# Minibinder replacements against the exodeoxyribonuclease 7 small subunit

The target is the exodeoxyribonuclease 7 small subunit from a Caldilineaceae bacterium.

Target sequence: MSKTEDVPQADLIADLTYEAALARLEELLNELETGDLPLDDALTRYEEGVMLAARCERLLEEAALRVRRWQGDEAPADFADWE

Starting binder sequence: DEIDEEAEKIIIKDMEKMKKVLSKLAKLLEKLAEGVEDEEDSEKIEKIAKTLSSIADSFSKLVDAA

This is the structural model for those sequences.
């Protein structure tokens, strides 16, 4: 009931895909560039932006690790170095 | 190997894009800070700036490691 009103911003961002998080981040950037926001609203957007950027960083880090090193990680790599 | 290399290039391109976005946020935050005189608000800005720098450093390390 009131849980939807109390959902933390971090929980909402934690479920975003990379594309969604990036799109939201770019939207925030546009709003901040306009410069019409009161200070408190601008700070809230910067805080959301930080969380979105952290989400993107984790997703890209995980993707890079999977692609670079572990193409055959879930399958035995008899030859060891399929690069 | 070429497939792995192409996928890695796409990921690196996205990391570079994120570095540019973070640089823009940092510039806008610096401009916002110029107008702030309240110490409580200044502390919030400093915390945000430190976190942005930390994330930007992480992207730089990921790009260098690739």
């Amino acid at each position: 009931m009131s849980k939807t009103e109390d959902v933390p911003q971090a929980d909402l961002i934690a479920d975003l895909t990379y594309e969604a998080a990036l799109a939201r981040l770019e939207e925030l950037l546009n709003e901040l560039e306009t410069g019409d926001l009161p200070l408190d609203d601008a700070l809230t957007r910067y805080e959301e932006g930080v969380m979105l950027a952290a989400r993107c960083e984790r997703l890209l880090e995980e993707a890079a690790l999977r692609v670079r090193r572990w193409q055959g990680d879930e399958a035995p790599a008899d030859f060891a170095d399929w690069e | 190997d070429e497939i792995d290399e192409e996928a890695e290039k796409i990921i690196i391109k996205d990391m570079e894009k994120m570095k540019k976005v973070l640089s823009k946020l940092a510039k806008l935050l610096e401009k916002l800070a110029e107008g702030v005189e309240d110490e409580e608000d200044s502390e919030k800005i400093e915390k945000i700036a430190k976190t942005l720098s930390s994330i930007a450093d992480s992207f730089s390390k990921l790009v260098d490691a690739a």

All structures and binding outcomes described here are computed rather than measured.

## The surfaces around target Arg68 and Tyr46

The first mutant of the binder is Glu8→Lys/Leu62→Ile. Glu8, on helix 1, forms a salt bridge with target Arg68, and Leu62, on helix 2, rests against target Glu61. The mutant ranks lower than the starting design, which remains the current lead. Lys8 finds no lasting partner, while Ile62 still meets target Glu61. Losing the charge pair may contribute, but the cost could equally come from fitting a β-branched isoleucine into helix 2.

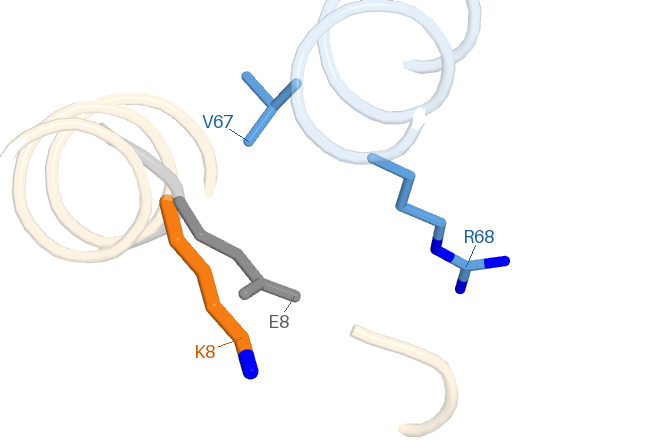
Glu8→Lys near target Val67 and Arg68, with the old side chain in gray, the new one in orange and target residues in blue. Here and below, any dashes link polar atoms that lie close in one sampled model; the description keeps to bonds found in a majority of the models.

Leu28→Arg/Leu29→Ala/Ile48→Val changes binder residues that surround target Tyr46. Both leucines have backbone hydrogen bonds with that tyrosine, and Leu28 also lies against target Leu32 and Glu33. Ile48, on helix 2, touches target Tyr46 and Glu47. This combination is predicted to bind far worse. Arg28 hydrogen-bonds to the backbone of target Leu32 in place of the bond to Tyr46, Ala29 retains its contacts, and Val48 no longer reaches target Glu47. A new charge and smaller side chains probably cover this largely nonpolar patch less well, though their effects cannot be separated.

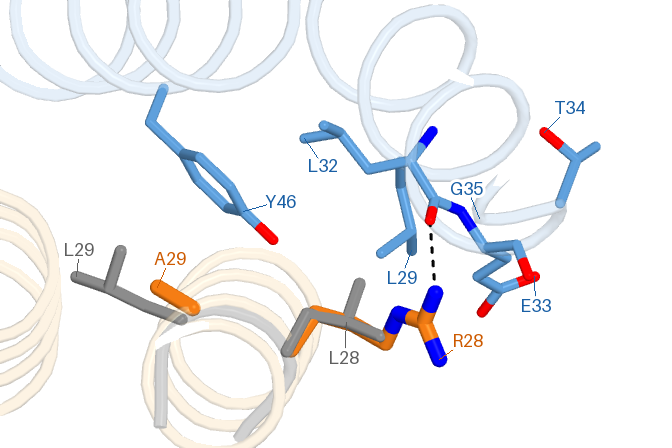
Binder Leu28→Arg/Leu29→Ala beside target Leu29, Leu32, Glu33 and Tyr46.

In Glu8→Phe/Ile11→His, the partner of target Arg68 is replaced along with a helix 1 isoleucine that nestles against target Ala63, Ala64 and Val67. The pair is computed to be unfavorable. Phe8 makes no consistent contact, and His11 leaves the isoleucine's patch for target Tyr18. A surface of alanines and valine likely suits an aliphatic side chain better than a polar ring, although position 8 may share the blame.

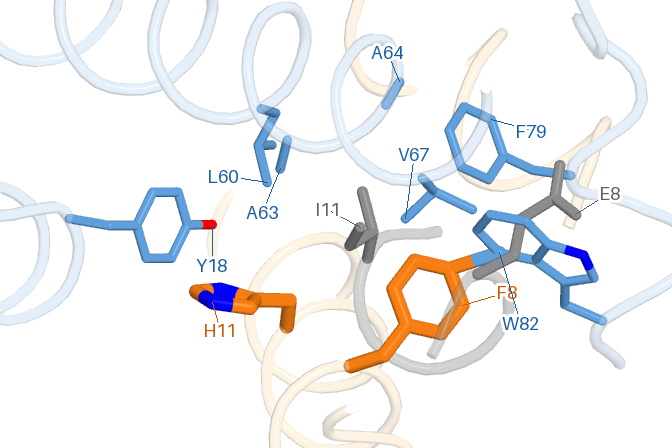
Glu8→Phe/Ile11→His with target Tyr18, Ala63, Ala64 and Val67.

## Along helix 2 and the middle of the interface

Ile3→Pro/Ile55→Leu pairs an N-terminal loop position that has no regular target contact with a helix 2 position over target Ala53 and Ala54. The ranking is essentially unchanged, and neither replacement is kept. Pro3 stays off the target, while Leu55 covers both alanines and touches target Val50. The site appears to accept either aliphatic shape.

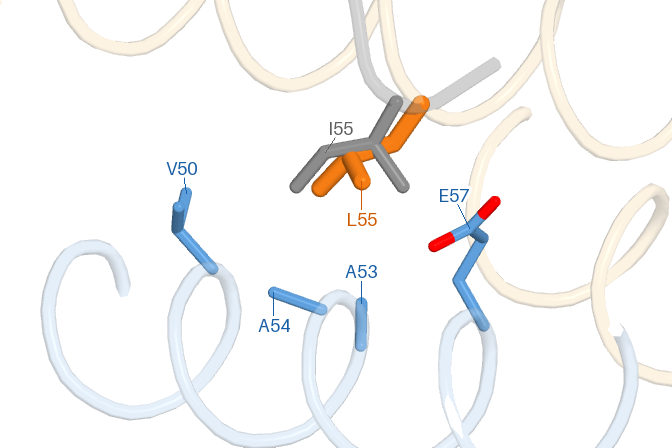
Ile55→Leu facing target Val50, Ala53, Ala54 and Glu57.

Asp14→Ile/Leu29→Trp/Leu32→Tyr alters the binder's helix 1. Asp14 sits against target Tyr18 and Leu60, binder Leu29 against target Tyr46, and binder Leu32 against target Leu39 and Tyr46. In silico, the mutant underperforms by a wide margin. Ile14 keeps the same neighbors, Trp29 reaches target Leu43, and Tyr32 shifts to target Leu32 and Ala42. Meanwhile, binder Ile45 loses target Leu43, and binder Lys17 loses its salt bridge to target Glu26. The large rings may crowd a region that leucines already fill, but a cost from Ile14 cannot be excluded.

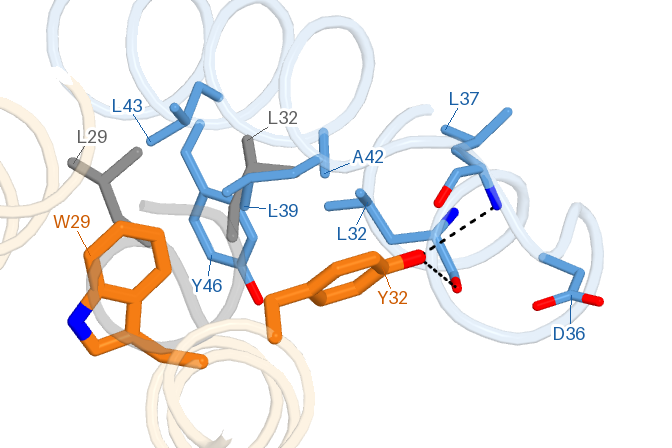
Binder Leu29→Trp/Leu32→Tyr among target Leu32, Leu39, Ala42, Leu43 and Tyr46.

Ile48→Met is a single replacement of the helix 2 residue that meets target Tyr46 and Glu47. It is predicted to destabilize the complex severely. Met48 holds both contacts and adds target Val50, while binder Asp41 parts from target Leu39. These shifts hardly explain so large a drop. Possibly the site needs the compact shape of isoleucine, which a flexible methionine cannot reproduce.

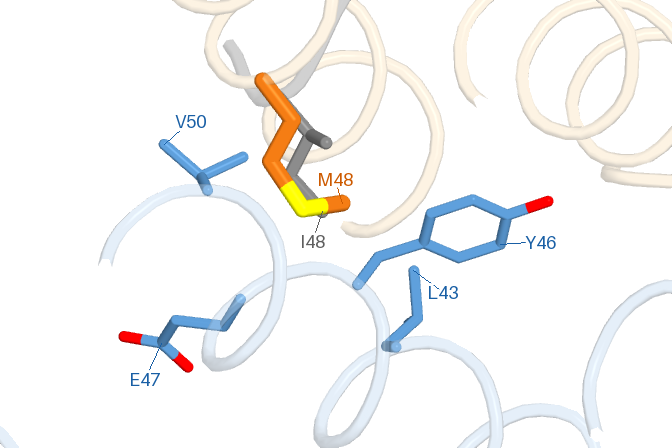
Ile48→Met next to target Leu43, Tyr46, Glu47 and Val50.

Also on helix 2, Ile45→Met/Phe59→Gly replaces an isoleucine touching target Leu43 and a ring lying across target Cys56, Glu57 and Leu60. The mutant is predicted to bind worse. Met45 extends to target Leu39, but Gly59 offers no contact, and binder Met18 shifts toward the vacated surface, leaving target Leu25 and Ala53. Glycine is the likelier cause, since it both removes nonpolar bulk and tends to weaken helices.

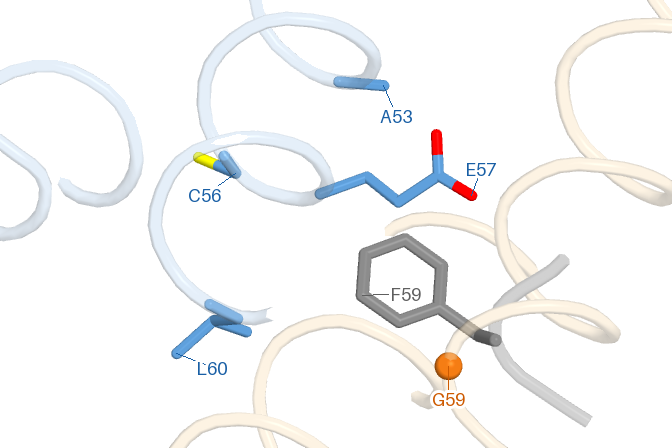
Phe59→Gly opposite target Ala53, Cys56, Glu57 and Leu60.

## The region of target Asp40, Tyr46 and Glu47

Leu28→Ile/Lys44→Arg makes a conservative replacement in each binder helix. Leu28 contacts target Leu32, Glu33 and Tyr46, whereas Lys44 only grazes target Leu43. This mutant ranks higher and becomes the current lead. Arg44 forms salt bridges with target Asp40 and Glu47 and lies along Leu43. Ile28 stays against target Leu32 and Glu33, and its backbone hydrogen bond to target Tyr46 passes to binder Leu25. Arginine's long reach and broad charged group plausibly suit this acidic stretch, though Ile28 may also help.

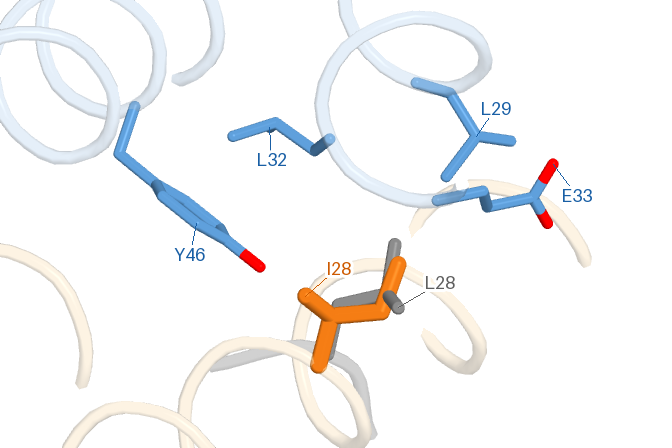
Leu28→Ile beside target Leu29, Leu32, Glu33 and Tyr46.

Arg44→Tyr then puts an aromatic ring in place of the side chain spanning target Asp40, Leu43 and Glu47. The replacement is computed to be strongly unfavorable. Tyr44 has no persistent contact, and binder Ile48 loses touch with target Glu47. Because only this position changes, the result points to Arg44 as important, most likely through its charge pairing.

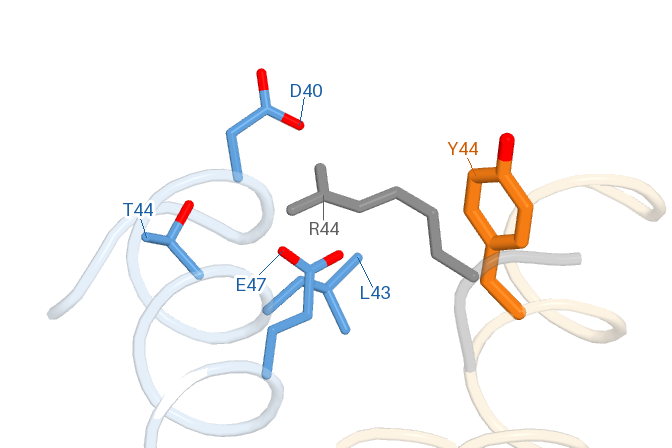
Arg44→Tyr with target Asp40, Leu43, Thr44 and Glu47.

Ile11→Ala/Asp41→Met acts at opposite ends of the interface, where Ile11 covers target Ala63, Ala64 and Val67, and Asp41, early in helix 2, touches target Leu39. The mutant underperforms the current lead in silico. Met41 contacts target Leu39 and Asp40, but Ala11 falls short of the target. As with histidine at position 11, uncovering the small nonpolar patch is a reasonable explanation, though neither replacement was tried alone.

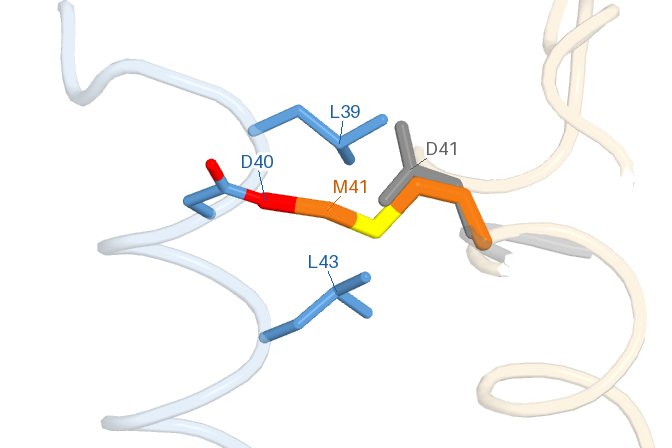
Asp41→Met near target Leu39, Asp40 and Leu43.

Leu52→Met changes a helix 2 residue that now sits against target Tyr46 and Val50. Predicted binding is about the same, so the leucine stays. Met52 touches the same residues, suggesting that this position is less demanding about shape than position 48.

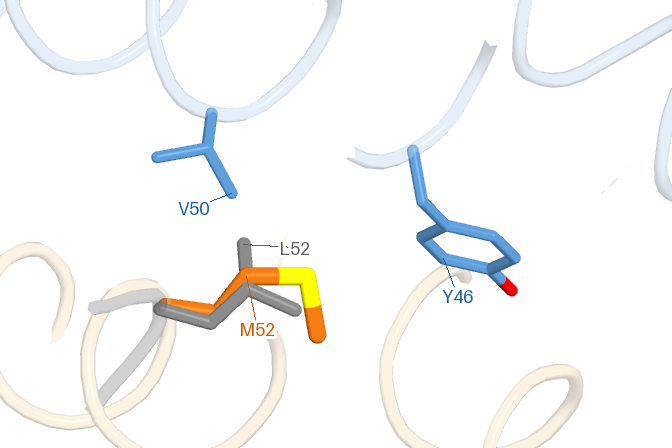
Leu52→Met against target Tyr46 and Val50.

## The face around target Tyr18, Leu25 and Ala53

In Asp14→Glu/Val21→Ile/Ile55→Leu, the outgoing helix 1 residues are Asp14, beside target Tyr18 and Leu60, and Val21, on target Leu25. Ile55 of helix 2 covers target Val50, Ala53 and Ala54. The set is predicted to stabilize the complex, and all of it enters the current lead. Glu14 gains a hydrogen bond to target Tyr18, Ile21 spans target Leu25 and Leu29, and Leu55 trades target Val50 for Glu57. The salt bridge from binder Lys17 to target Glu26 is lost. Since Ile55→Leu appeared earlier in a neutral mutant, the extra reach at positions 14 and 21 is the more probable source of the gain.

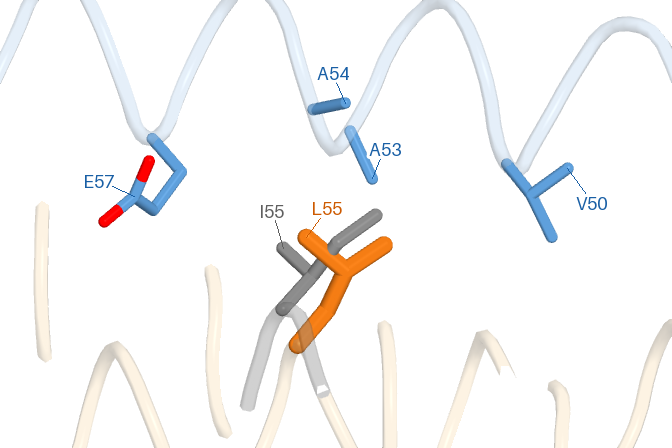
Ile55→Leu over target Val50, Ala53, Ala54 and Glu57.

## The binder's termini and helix 1

Asp4→Pro/Glu8→Lys modifies the start of helix 1. Asp4 brushes target Val67, Trp70 and Gln71, and Glu8 has no stable contact in the model of the current lead. The mutant ranks about level and is not adopted. Pro4 settles against target Trp70 and Gln71, while Lys8 only skims target Val67. Tolerance of the charge reversal suggests that the salt bridge to target Arg68 is dispensable here.

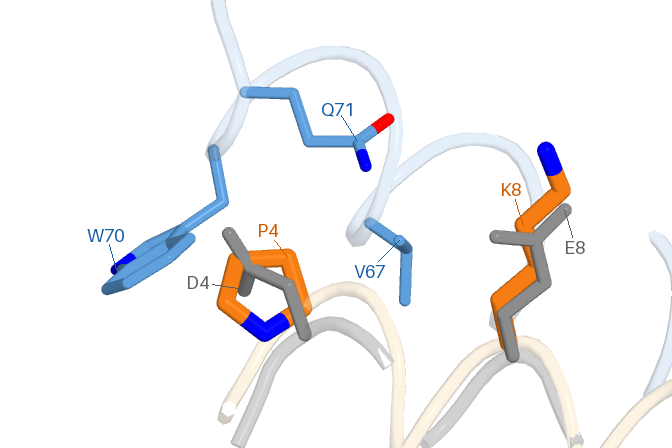
Asp4→Pro/Glu8→Lys near target Val67, Trp70 and Gln71.

Ala66→Leu enlarges the binder's C-terminal residue, which makes only glancing contact with target Arg68. The mutant is predicted to bind better and takes over as the current lead. Leu66 lies against target Ala64 and Arg68, although binder Val36 loses contact with target Leu39 at the far end. The leucine probably helps by covering the alanine and the nonpolar stem of the arginine.

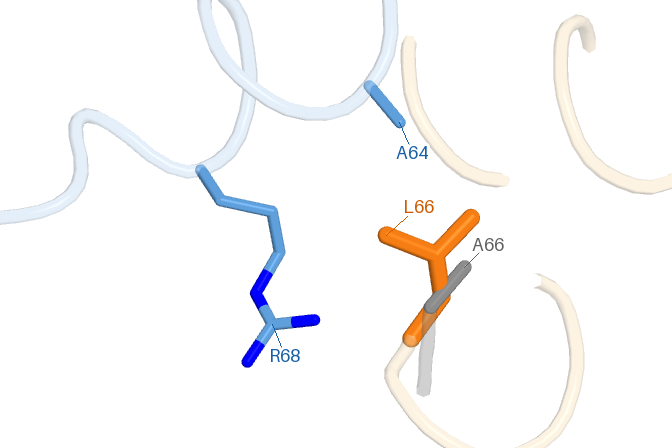
Ala66→Leu beside target Ala64 and Arg68.

Asp4→Pro is next tried alone, replacing an aspartate that lightly touches target Val67. Its computed effect is neutral, and Asp4 is retained. Pro4 rests on target Trp70, but this peripheral contact seems to add little.

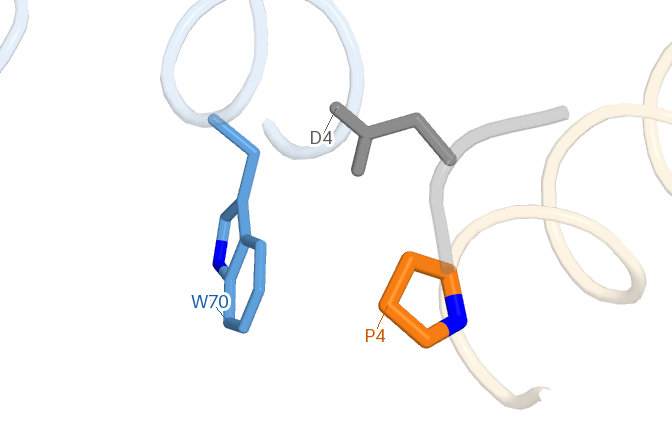
Asp4→Pro by target Trp70, with the old binder laid onto the new pose.

Asp4→Pro/Lys24→Arg combines the same replacement with one farther along helix 1, where Lys24 leans on target Leu29. This pair ranks lower than the current lead. Arg24 keeps that contact and adds a salt bridge to target Glu33, while Pro4 scarcely meets the target. However, binder Leu29 loses its backbone hydrogen bond with target Tyr46, and binder Leu52 separates from target Tyr46 and Val50. With proline neutral alone, Arg24 is the likely cause, perhaps because its new pairing disturbs the central packing.

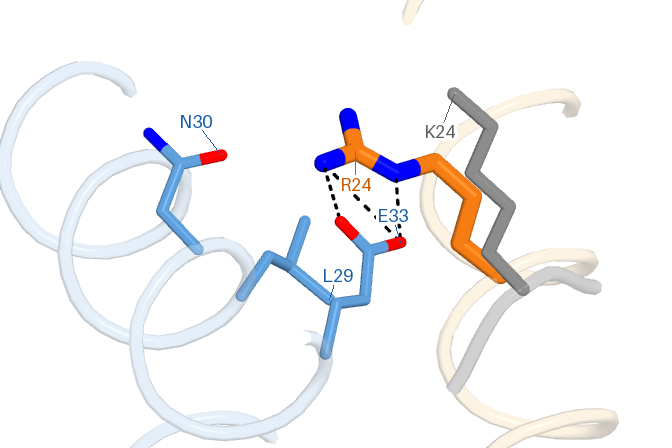
Lys24→Arg with target Leu29, Asn30 and Glu33.

Asp4→Pro/Met18→Val/Phe59→Leu joins the proline to replacements in the middle of the interface. Met18 touches target Leu25, Ala53 and Cys56, and Phe59 touches target Glu57 and Leu60. In silico, the mutant performs on a par with the current lead and is not carried forward. Pro4 meets target Trp70, Val18 moves to target Tyr18, and Leu59 keeps only target Glu57. The contacts do not explain why the reduced packing costs so little.

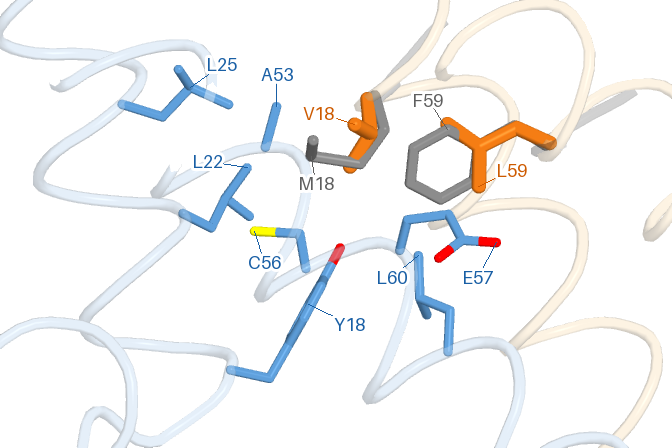
Met18→Val/Phe59→Leu among target Tyr18, Leu25, Ala53, Cys56, Glu57 and Leu60.

## The whole interface

The best design carries Asp14→Glu/Val21→Ile/Leu28→Ile/Lys44→Arg/Ile55→Leu/Ala66→Leu. It ranks far higher than the starting design, and its interface is predicted with confidence.

Final binder sequence: DEIDEEAEKIIIKEMEKMKKILSKLAKILEKLAEGVEDEEDSERIEKIAKTLSSLADSFSKLVDAL

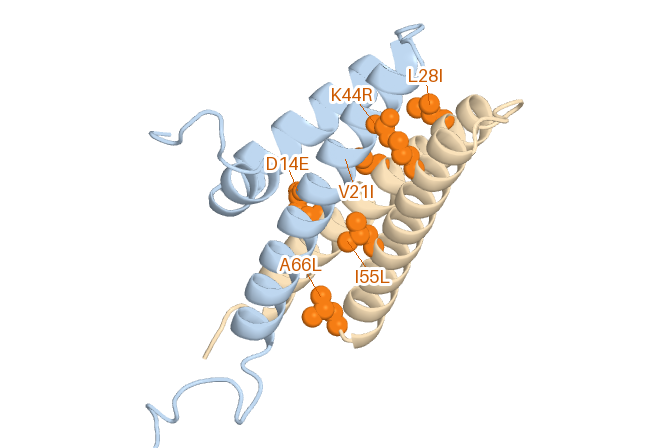
The final complex, with the target in pale blue, the binder in pale orange and side chains that differ from the start as orange spheres.

The predictions favor a binder with a long face of medium-sized aliphatic side chains. Binder Leu25, Leu29, Leu32, Ile48 and Leu52 surround target Tyr46, with Ile21 and Ile28 covering nearby target leucines. At the other end, binder Ile11 and Leu66 cover the surface around target Ala64. Among polar contacts, the best supported is Arg44 pairing with target Asp40 and Glu47, and Glu14 reaching target Tyr18 may also help. Binder positions 4, 18, 52, 55 and 59 appear to allow some variation.

The predictions disfavor methionine at binder position 48 and tyrosine at 44. Less certainly, because these come from combined replacements, they also disfavor arginine at 24 or 28, alanine at 29, large rings at 29 and 32, a small or polar residue at 11, and glycine at 59. An added contact is not enough to improve predicted binding, particularly when the packing around target Tyr46 is disturbed.